# Single edits to a minibinder against a PIN family toxin

The target was a putative toxin-antitoxin system toxin component, PIN family, from the unclassified Parcubacteria group.

Target sequence: MRVVFDTNILISALLFKGKLEILHHFIKQGICVPCFTLSTLDEFKDVISRDKFKENLDEYGYNPDDVVKSIQNKGLIYTEQEIEKVIHQDPKDDKFLACAVVSQACFIVSGDKHLLDLKSYNNILIVSPSEFLQKIRI

Starting binder sequence: SLDDDNLSPEEKKKILRKELKEIMYENKEELGITEEEIEEFSKKYMKYILLYFELAVEDFEEMSLKEQMKIVKEYGLEVIRIFLKGARNQ

Predicted structure:
Amino acid sequence: MRVVFDTNILISALLFKGKLEILHHFIKQGICVPCFTLSTLDEFKDVISRDKFKENLDEYGYNPDDVVKSIQNKGLIYTEQEIEKVIHQDPKDDKFLACAVVSQACFIVSGDKHLLDLKSYNNILIVSPSEFLQKIRI
Amino acid sequence: SLDDDNLSPEEKKKILRKELKEIMYENKEELGITEEEIEEFSKKYMKYILLYFELAVEDFEEMSLKEQMKIVKEYGLEVIRIFLKGARNQ
């Protein structure tokens, strides 16, 4: 299924040991297809390259470019589409809404309160990782 | 005993892994999987099947084994199907 992950969820799934490893496993198994636009992919590239993740990357023997190439190979990249401003407190998060629309994603998976408080956008559900797992079981 | 609240988290996980494997054996014809495939699948995917419950169910790790077993018995087969479908995509 096509899924838009916010940047922090995706990094947590790929680089950190813990419960979110299941999302990385779902991407590897083709259960989830991560969807991007150029702007959401550029944010992922920027954030994964920050010094605070260097230790996690070094433990896996990865550099940031390796992780980006791996996730691009498992994901889909769509043409950028502008939308009206929705999240007034943090307009940068509107890019995930735009990505979900252009990709026709089944879900937006996020830990961001501002995204989660919307609950849905254009009939696309905005869910936590826990809620995502509950909904795909059915 | 499912009422033994003195079990460590690792002891509970061992019992839950055994139950999840038993669900696969009991339903192998419906799942379309052989006994050898159950053993191979369990080696690769049991970690993630348990992570599913730990993330999808609020406070799962803090529950008594009795409560955990009730959830696993009710939803275990459906969860196993998610991971079998993913494995067959490979």
């Amino acid at each position: 299924m096509r899924v838009v992950f916010d940047t922090n969820i995706l990094i947590s799934a790929l680089l950190f040991k813990g419960k979110l490893e299941i999302l990385h496993h779902f991407i590897k198994q083709g259960i989830c297809v991560p969807c991007f636009t150029l702007s959401t992919l550029d944010e992922f590239k920027d954030v994964i390259s920050r010094d605070k993740f260097k230790e996690n990357l070094d433990e896996y023997g990865y550099n940031p470019d390796d992780v980006v190439k791996s996730i691009q190979n498992k994901g889909l990249i769509y043409t950028e589409q502008e939308i009206e401003k929705v999240i007034h407190q943090d307009p940068k998060d509107d890019k995930f809404l735009a990505c979900a629309v252009v990709s026709q994603a089944c879900f937006i998976v996020s830990g961001d309160k501002h995204l989660l408080d919307l609950k849905s956008y254009n009939n696309i559900l905005i869910v936590s990782p826990s809620e995502f797992l509950q909904k795909i079981r059915i | 005993s499912l009422d033994d609240d003195n079990l460590s988290p690792e002891e509970k996980k061992k019992i839950l892994r055994k139950e999840l494997k038993e669900i696969m054996y009991e339903n192998k014809e419906e799942l379309g999987i052989t006994e050898e495939e159950i053993e191979e699948f369990s080696k690769k995917y049991m970690k993630y099947i348990l992570l599913y419950f730990e993330l999808a169910v609020e406070d799962f790790e803090e529950m008594s084994l009795k409560e955990q077993m009730k959830i696993v018995k009710e939803y275990g087969l459906e969860v196993i199907r998610i991971f079998l479908k993913g494995a067959r995509n490979q």

All structures and changes in binding described here were predicted by computation, and none was measured.

## Outer positions of the binder

The first design changed binder Lys85 to Glu, and the edit was predicted to be detrimental. Neither side chain made steady contact with the target from this site in helix 3, so the contacts did not explain the cost of reversing the charge. The starting design remained the incumbent, the best design so far and the basis for the next edit.

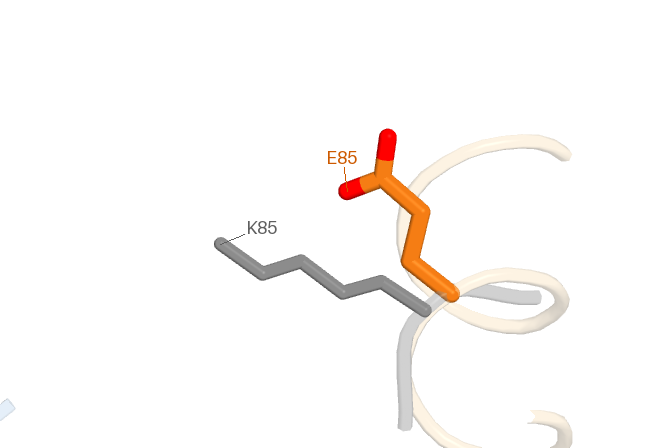
Binder Lys85 to Glu, with the old side chain in gray and the new in orange; target residues, blue in the close-ups, are too distant to appear here. These views use one predicted model apiece and draw its polar contacts as dashes; the text goes by what most predictions agree on, which may be fewer bonds.

Following the edit of binder Arg17 to Glu, predicted affinity increased relative to the incumbent. This helix 1 position had no stable contact with the target before or after, but elsewhere the backbone of binder Ala56 gained a hydrogen bond to target Ser130. Any benefit was presumably indirect, and added negative charge alone could not account for it, given the result at position 85. Glu17 was carried forward.

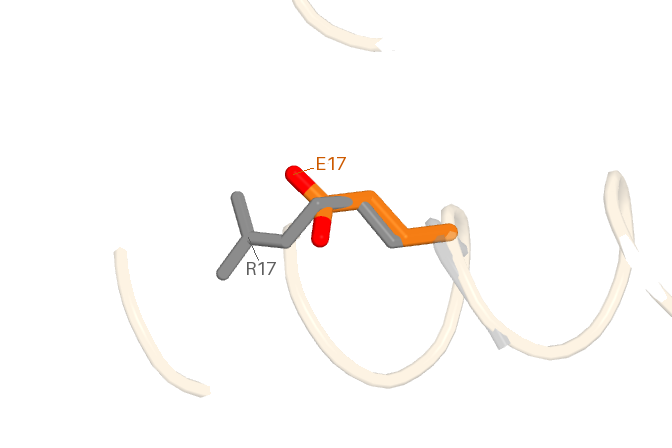
Binder Arg17 to Glu, with no target residue near enough to be drawn.

## Positions 51 and 52 of binder helix 2

Binding was next modelled for binder Tyr52 to Phe, and the result was a loss relative to the incumbent. The tyrosine had rested against target Ile22, Leu133 and Arg137 and formed a hydrogen bond to the Leu133 backbone. Phenylalanine kept Ile22 and Leu133 and reached target Phe26, but gave up Arg137 and the hydrogen bond. Binder Leu55 gained contact with target Ser130, while binder Tyr45, Ala56 and Tyr75 lost interactions. The missing hydroxyl had probably helped to fix the ring in place, and Tyr52 was retained.

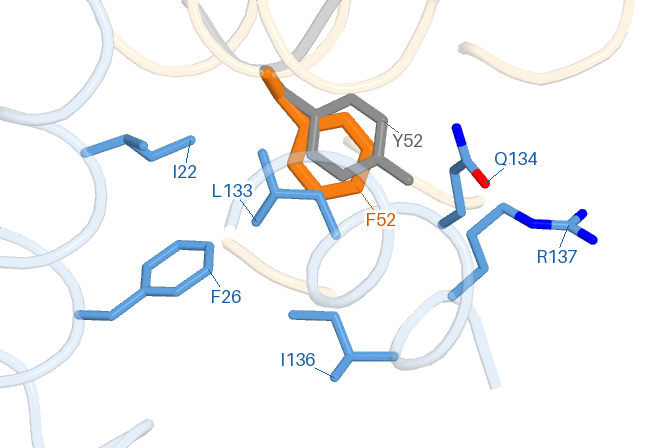
Binder Tyr52 to Phe among target Ile22, Phe26, Leu133 and Arg137.

The design changing binder Leu51 to Val was expected to bind far less avidly than the incumbent. Leucine had only grazed target Gly18, Lys19, Glu21 and Ile22, yet with valine the binder could not be placed reliably on the target. Such light contacts hardly explained so large an effect. Valine is shorter, branches near the backbone and is less suited to helices, so it may have disturbed helix 2.

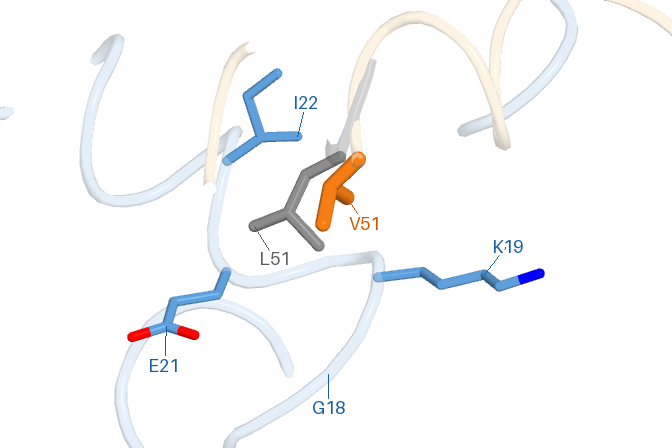
Binder Leu51 to Val beside target Gly18, Lys19, Glu21 and Ile22.

As for Leu51 to Met, the binder ended up with weaker predicted binding than the incumbent. Methionine made fuller contact with target Glu21 and Ile22 than leucine had, while the hydrogen bond from binder Ala56 to target Ser130 disappeared. The longer, flexible side chain seemed easier to accommodate than valine, but closer contact brought no advantage, and Leu51 stayed.

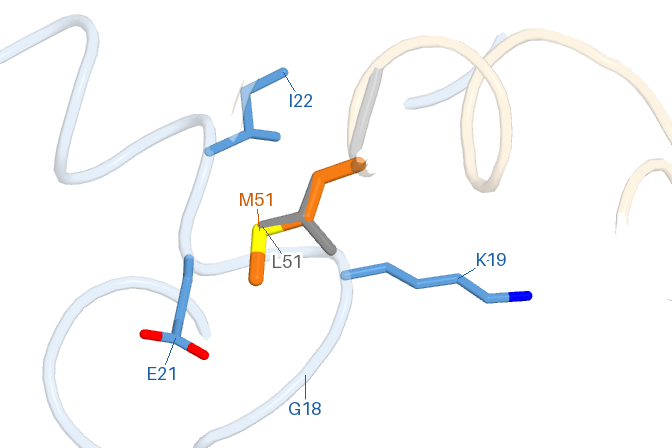
Binder Leu51 to Met, shown with target Gly18, Lys19, Glu21 and Ile22.

The design changing binder Tyr52 to Gln showed greatly reduced binding in the prediction. No dependable arrangement of the complex emerged, so the new contacts could not be read. Glutamine can form hydrogen bonds but lacks the ring that had lain against target Ile22, Leu133 and Arg137. Together with the milder loss for phenylalanine, this suggested that the ring was the main requirement and that the hydroxyl added to it.

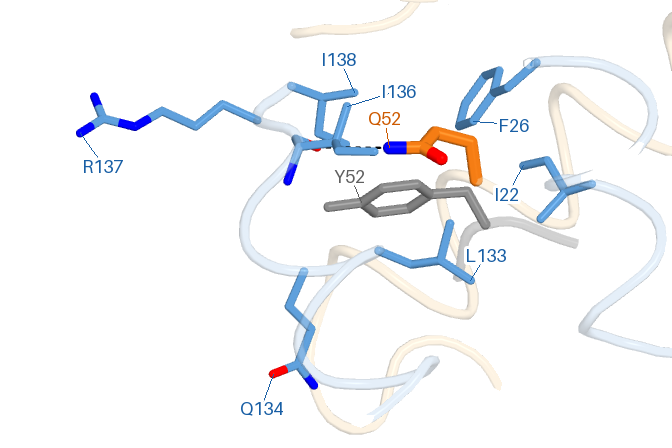
Binder Tyr52 to Gln near target Ile22, Phe26, Leu133 and Arg137.

## Around target His25, Phe26 and Gln29

Binder Asn89 to His, near the end of helix 3, was evaluated next, and the computed verdict was unfavorable. Asparagine had made a hydrogen bond to the backbone of target Gln29, whereas histidine found no lasting partner. Binder Tyr45 settled against Gln29, apparently without compensating. The small amide may have fitted this edge of the interface better than a ring, and the edit was dropped.

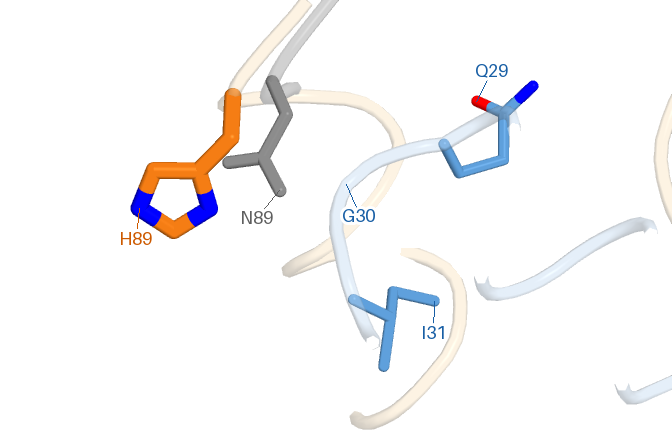
Binder Asn89 to His alongside target Gln29, Gly30 and Ile31.

After the edit of binder Tyr48 to Leu, modelled affinity fell far below that of the incumbent. The tyrosine, in helix 2, had leaned on target His25, and its replacement left the binding orientation uncertain. Leucine is hydrophobic but offers neither a flat aromatic face nor a hydroxyl, so nonpolar character alone appeared insufficient here.

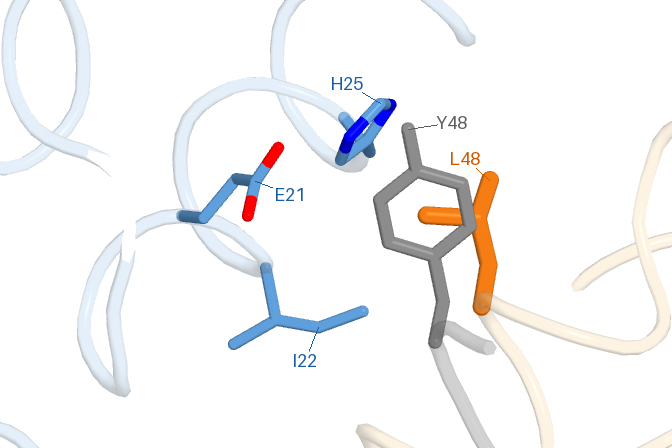
Binder Tyr48 to Leu opposite target Glu21, Ile22 and His25.

When binding was computed for binder Ile82 to Asp, the result was a large loss against the incumbent. From helix 3, isoleucine had nestled against target Phe26, Ile136 and Arg137, but aspartate yielded no convincing complex. Although the arginine offered an opposite charge, putting a carboxylate beside the nonpolar Phe26 and Ile136 probably cost more than any pairing could repay.

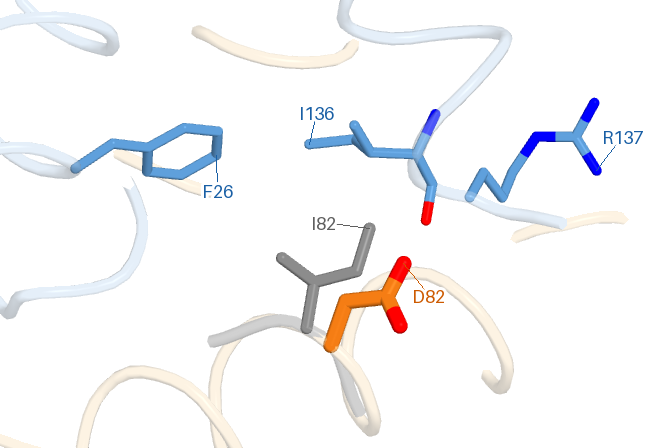
Binder Ile82 to Asp, overlaid on the earlier design's pose, with target Phe26, Ile136 and Arg137.

The design changing binder Phe83 to Tyr was predicted to bind much less avidly than the incumbent. This helix 3 ring had sat against target Ile22, His25 and Phe26, and adding a hydroxyl left no well-defined binding mode. The site plausibly lacked either room for the extra oxygen or a hydrogen-bond partner for it.

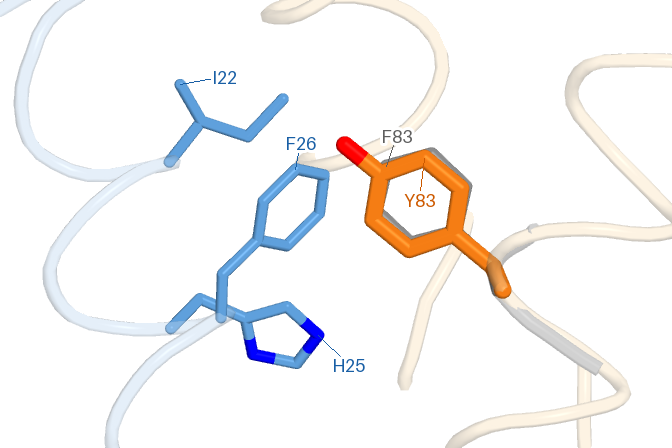
Binder Phe83 to Tyr, superposed on the earlier design's pose, with target Ile22, His25 and Phe26.

With Ile82 to Thr, the binder ended up binding far worse in the prediction. Its position on the target could no longer be assigned with confidence. Threonine is uncharged and branched like isoleucine, but smaller and polar. Since it fared poorly just as aspartate had, the likely shared problem was the loss of hydrophobic bulk against target Phe26 and Ile136. The incumbent still carried only the Glu17 edit.

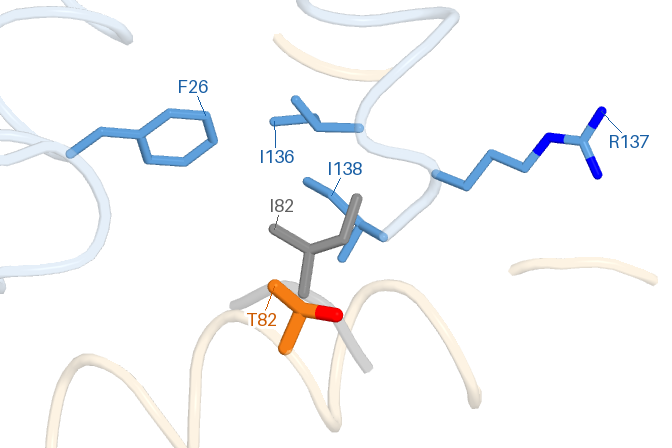
Binder Ile82 to Thr next to target Phe26, Ile136, Arg137 and Ile138.

The design changing binder Tyr45 to His showed improved predicted binding. In the incumbent, this helix 2 tyrosine had lain against target His25 and hydrogen-bonded to target Gln29. Histidine exchanged those roles, bonding to His25 and resting on Gln29, while binder Tyr48 extended its contacts to target Glu21 and Ile22. The smaller polar ring may have let the helix seat more closely. The hydrogen bonds from binder Ala56 to target Ser130 and from binder Asn89 to target Gln29 were lost, so neither appeared indispensable. This design became the incumbent.

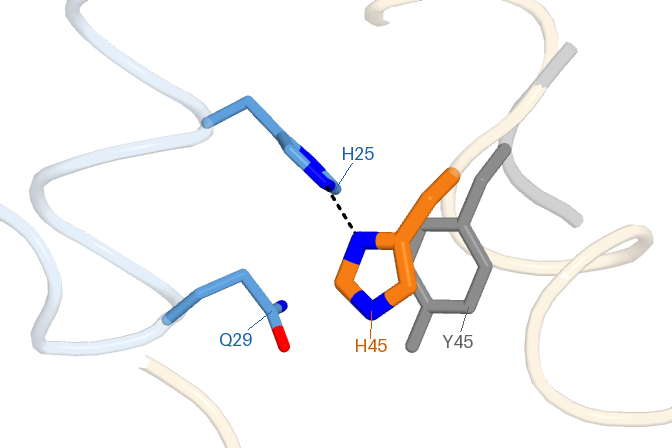
Binder Tyr45 to His with target His25 and Gln29.

## Around target Ile22 and Arg137

Binder Leu51 to Gln was assessed against the new incumbent and predicted to be detrimental. Where leucine had merely brushed the surface, glutamine formed hydrogen bonds to target Glu21 and to the backbone of target Gly18 and Ile22. These may not have repaid the cost of removing water from the amide. Leucine was kept, having outperformed every replacement tried.

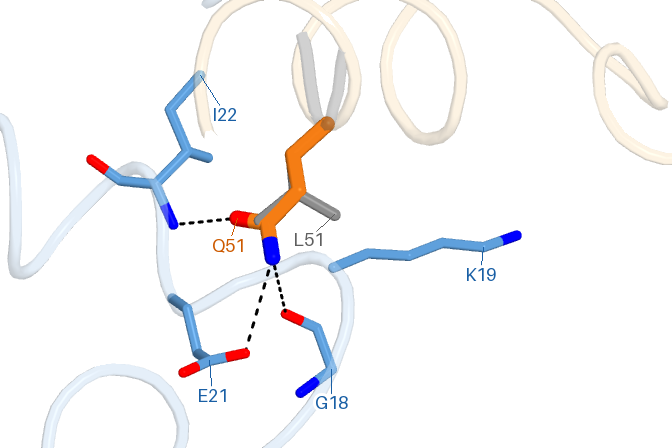
Binder Leu51 to Gln facing target Gly18, Lys19, Glu21 and Ile22.

Computed affinity decreased sharply from that of the incumbent following binder Tyr48 to Gln. The tyrosine by now spanned target Glu21, Ile22 and His25, and without it no trustworthy complex was obtained. Neither polar glutamine nor nonpolar leucine had substituted for it, which pointed to a need for the broad aromatic side chain.

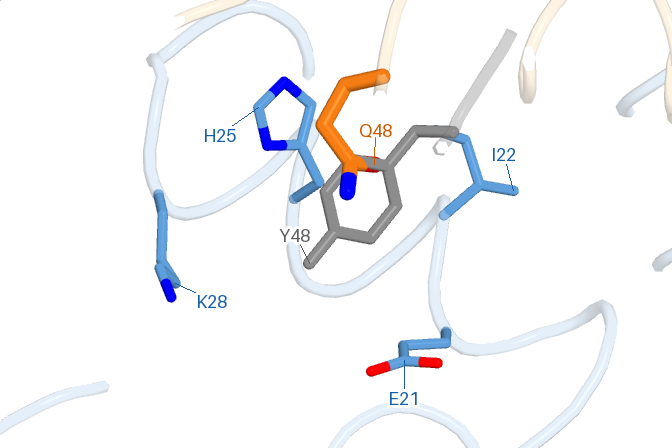
Binder Tyr48 to Gln near target Glu21, Ile22, His25 and Lys28.

Examining binder Phe83 to Leu gave a predicted loss of binding relative to the incumbent. Leucine still touched target Phe26 but no longer reached Ile22 or His25. Binder Tyr52, Leu55 and Ala87 picked up contacts, whereas binder His45, Tyr48 and Ile82 shed some. A smaller hydrophobic residue seemed to fill the site only partly, although it was less disruptive than tyrosine had been. Phe83 was retained.

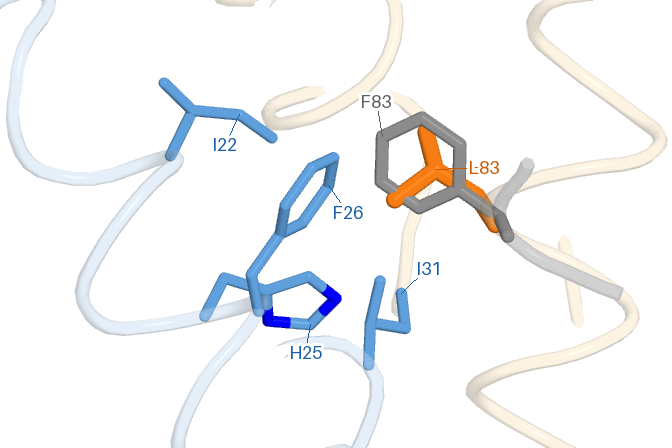
Binder Phe83 to Leu among target Ile22, His25, Phe26 and Ile31.

The design changing binder Tyr75 to Asn was expected to bind about as well as the incumbent. In helix 3, the ring's contact with target Arg137 gave way to a hydrogen bond with the same residue. Arginine offers both a surface to lie against and hydrogen-bond donors, so the exchange may have been roughly even. The edit was not carried forward.

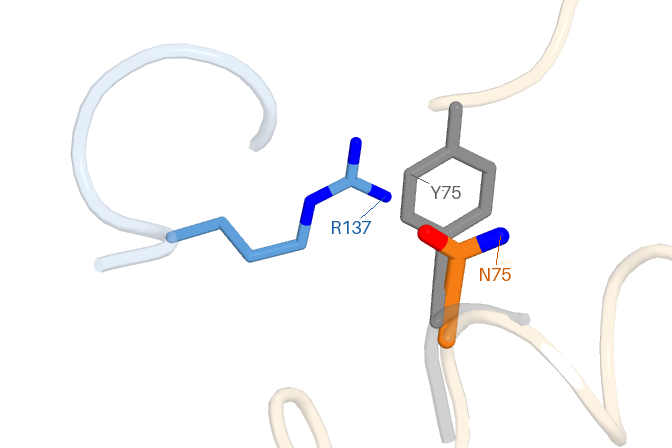
Binder Tyr75 to Asn beside target Arg137.

## The interface as a whole

The best design combined binder Arg17 to Glu with Tyr45 to His, and it was predicted to bind far better than the starting design, with a confidently modelled interface.

Final binder sequence: SLDDDNLSPEEKKKILEKELKEIMYENKEELGITEEEIEEFSKKHMKYILLYFELAVEDFEEMSLKEQMKIVKEYGLEVIRIFLKGARNQ

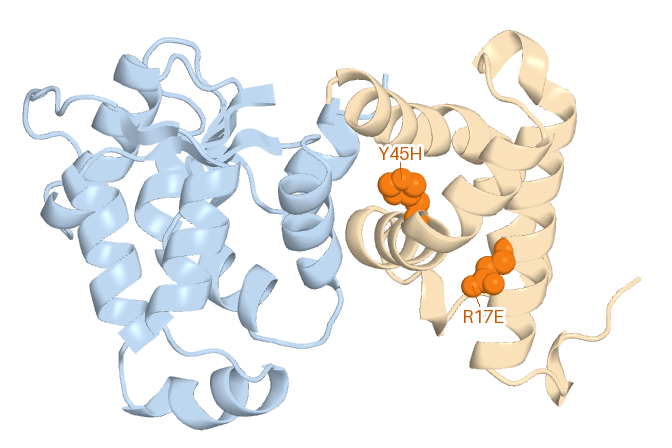
The final complex, with the target in pale blue, the binder in pale orange and the side chains that differ from the start as orange spheres.

The predictions favored an aromatic and hydrophobic core on binder helices 2 and 3, set against target Ile22, His25, Phe26, Leu133, Ile136 and Arg137. On the binder, that meant tyrosine at 48, tyrosine with its backbone-binding hydroxyl at 52, nonpolar isoleucine at 82 and an unsubstituted phenyl ring at 83. Leucine was preferred at 51 despite its light contact.

Around this core, they favored binder histidine at 45 and asparagine over histidine at 89, and accepted tyrosine or asparagine at 75. Binder Glu17 and Lys85 were preferred without touching the target steadily. Salt bridges from binder Lys47, Glu61 and Glu78 to target Glu21, Lys19 and Arg137, respectively, were present in the starting and final designs but went untested. The predictions argued against shrinking the core side chains or making them more polar, and against treating an added contact or hydrogen bond as sufficient evidence of a better binder.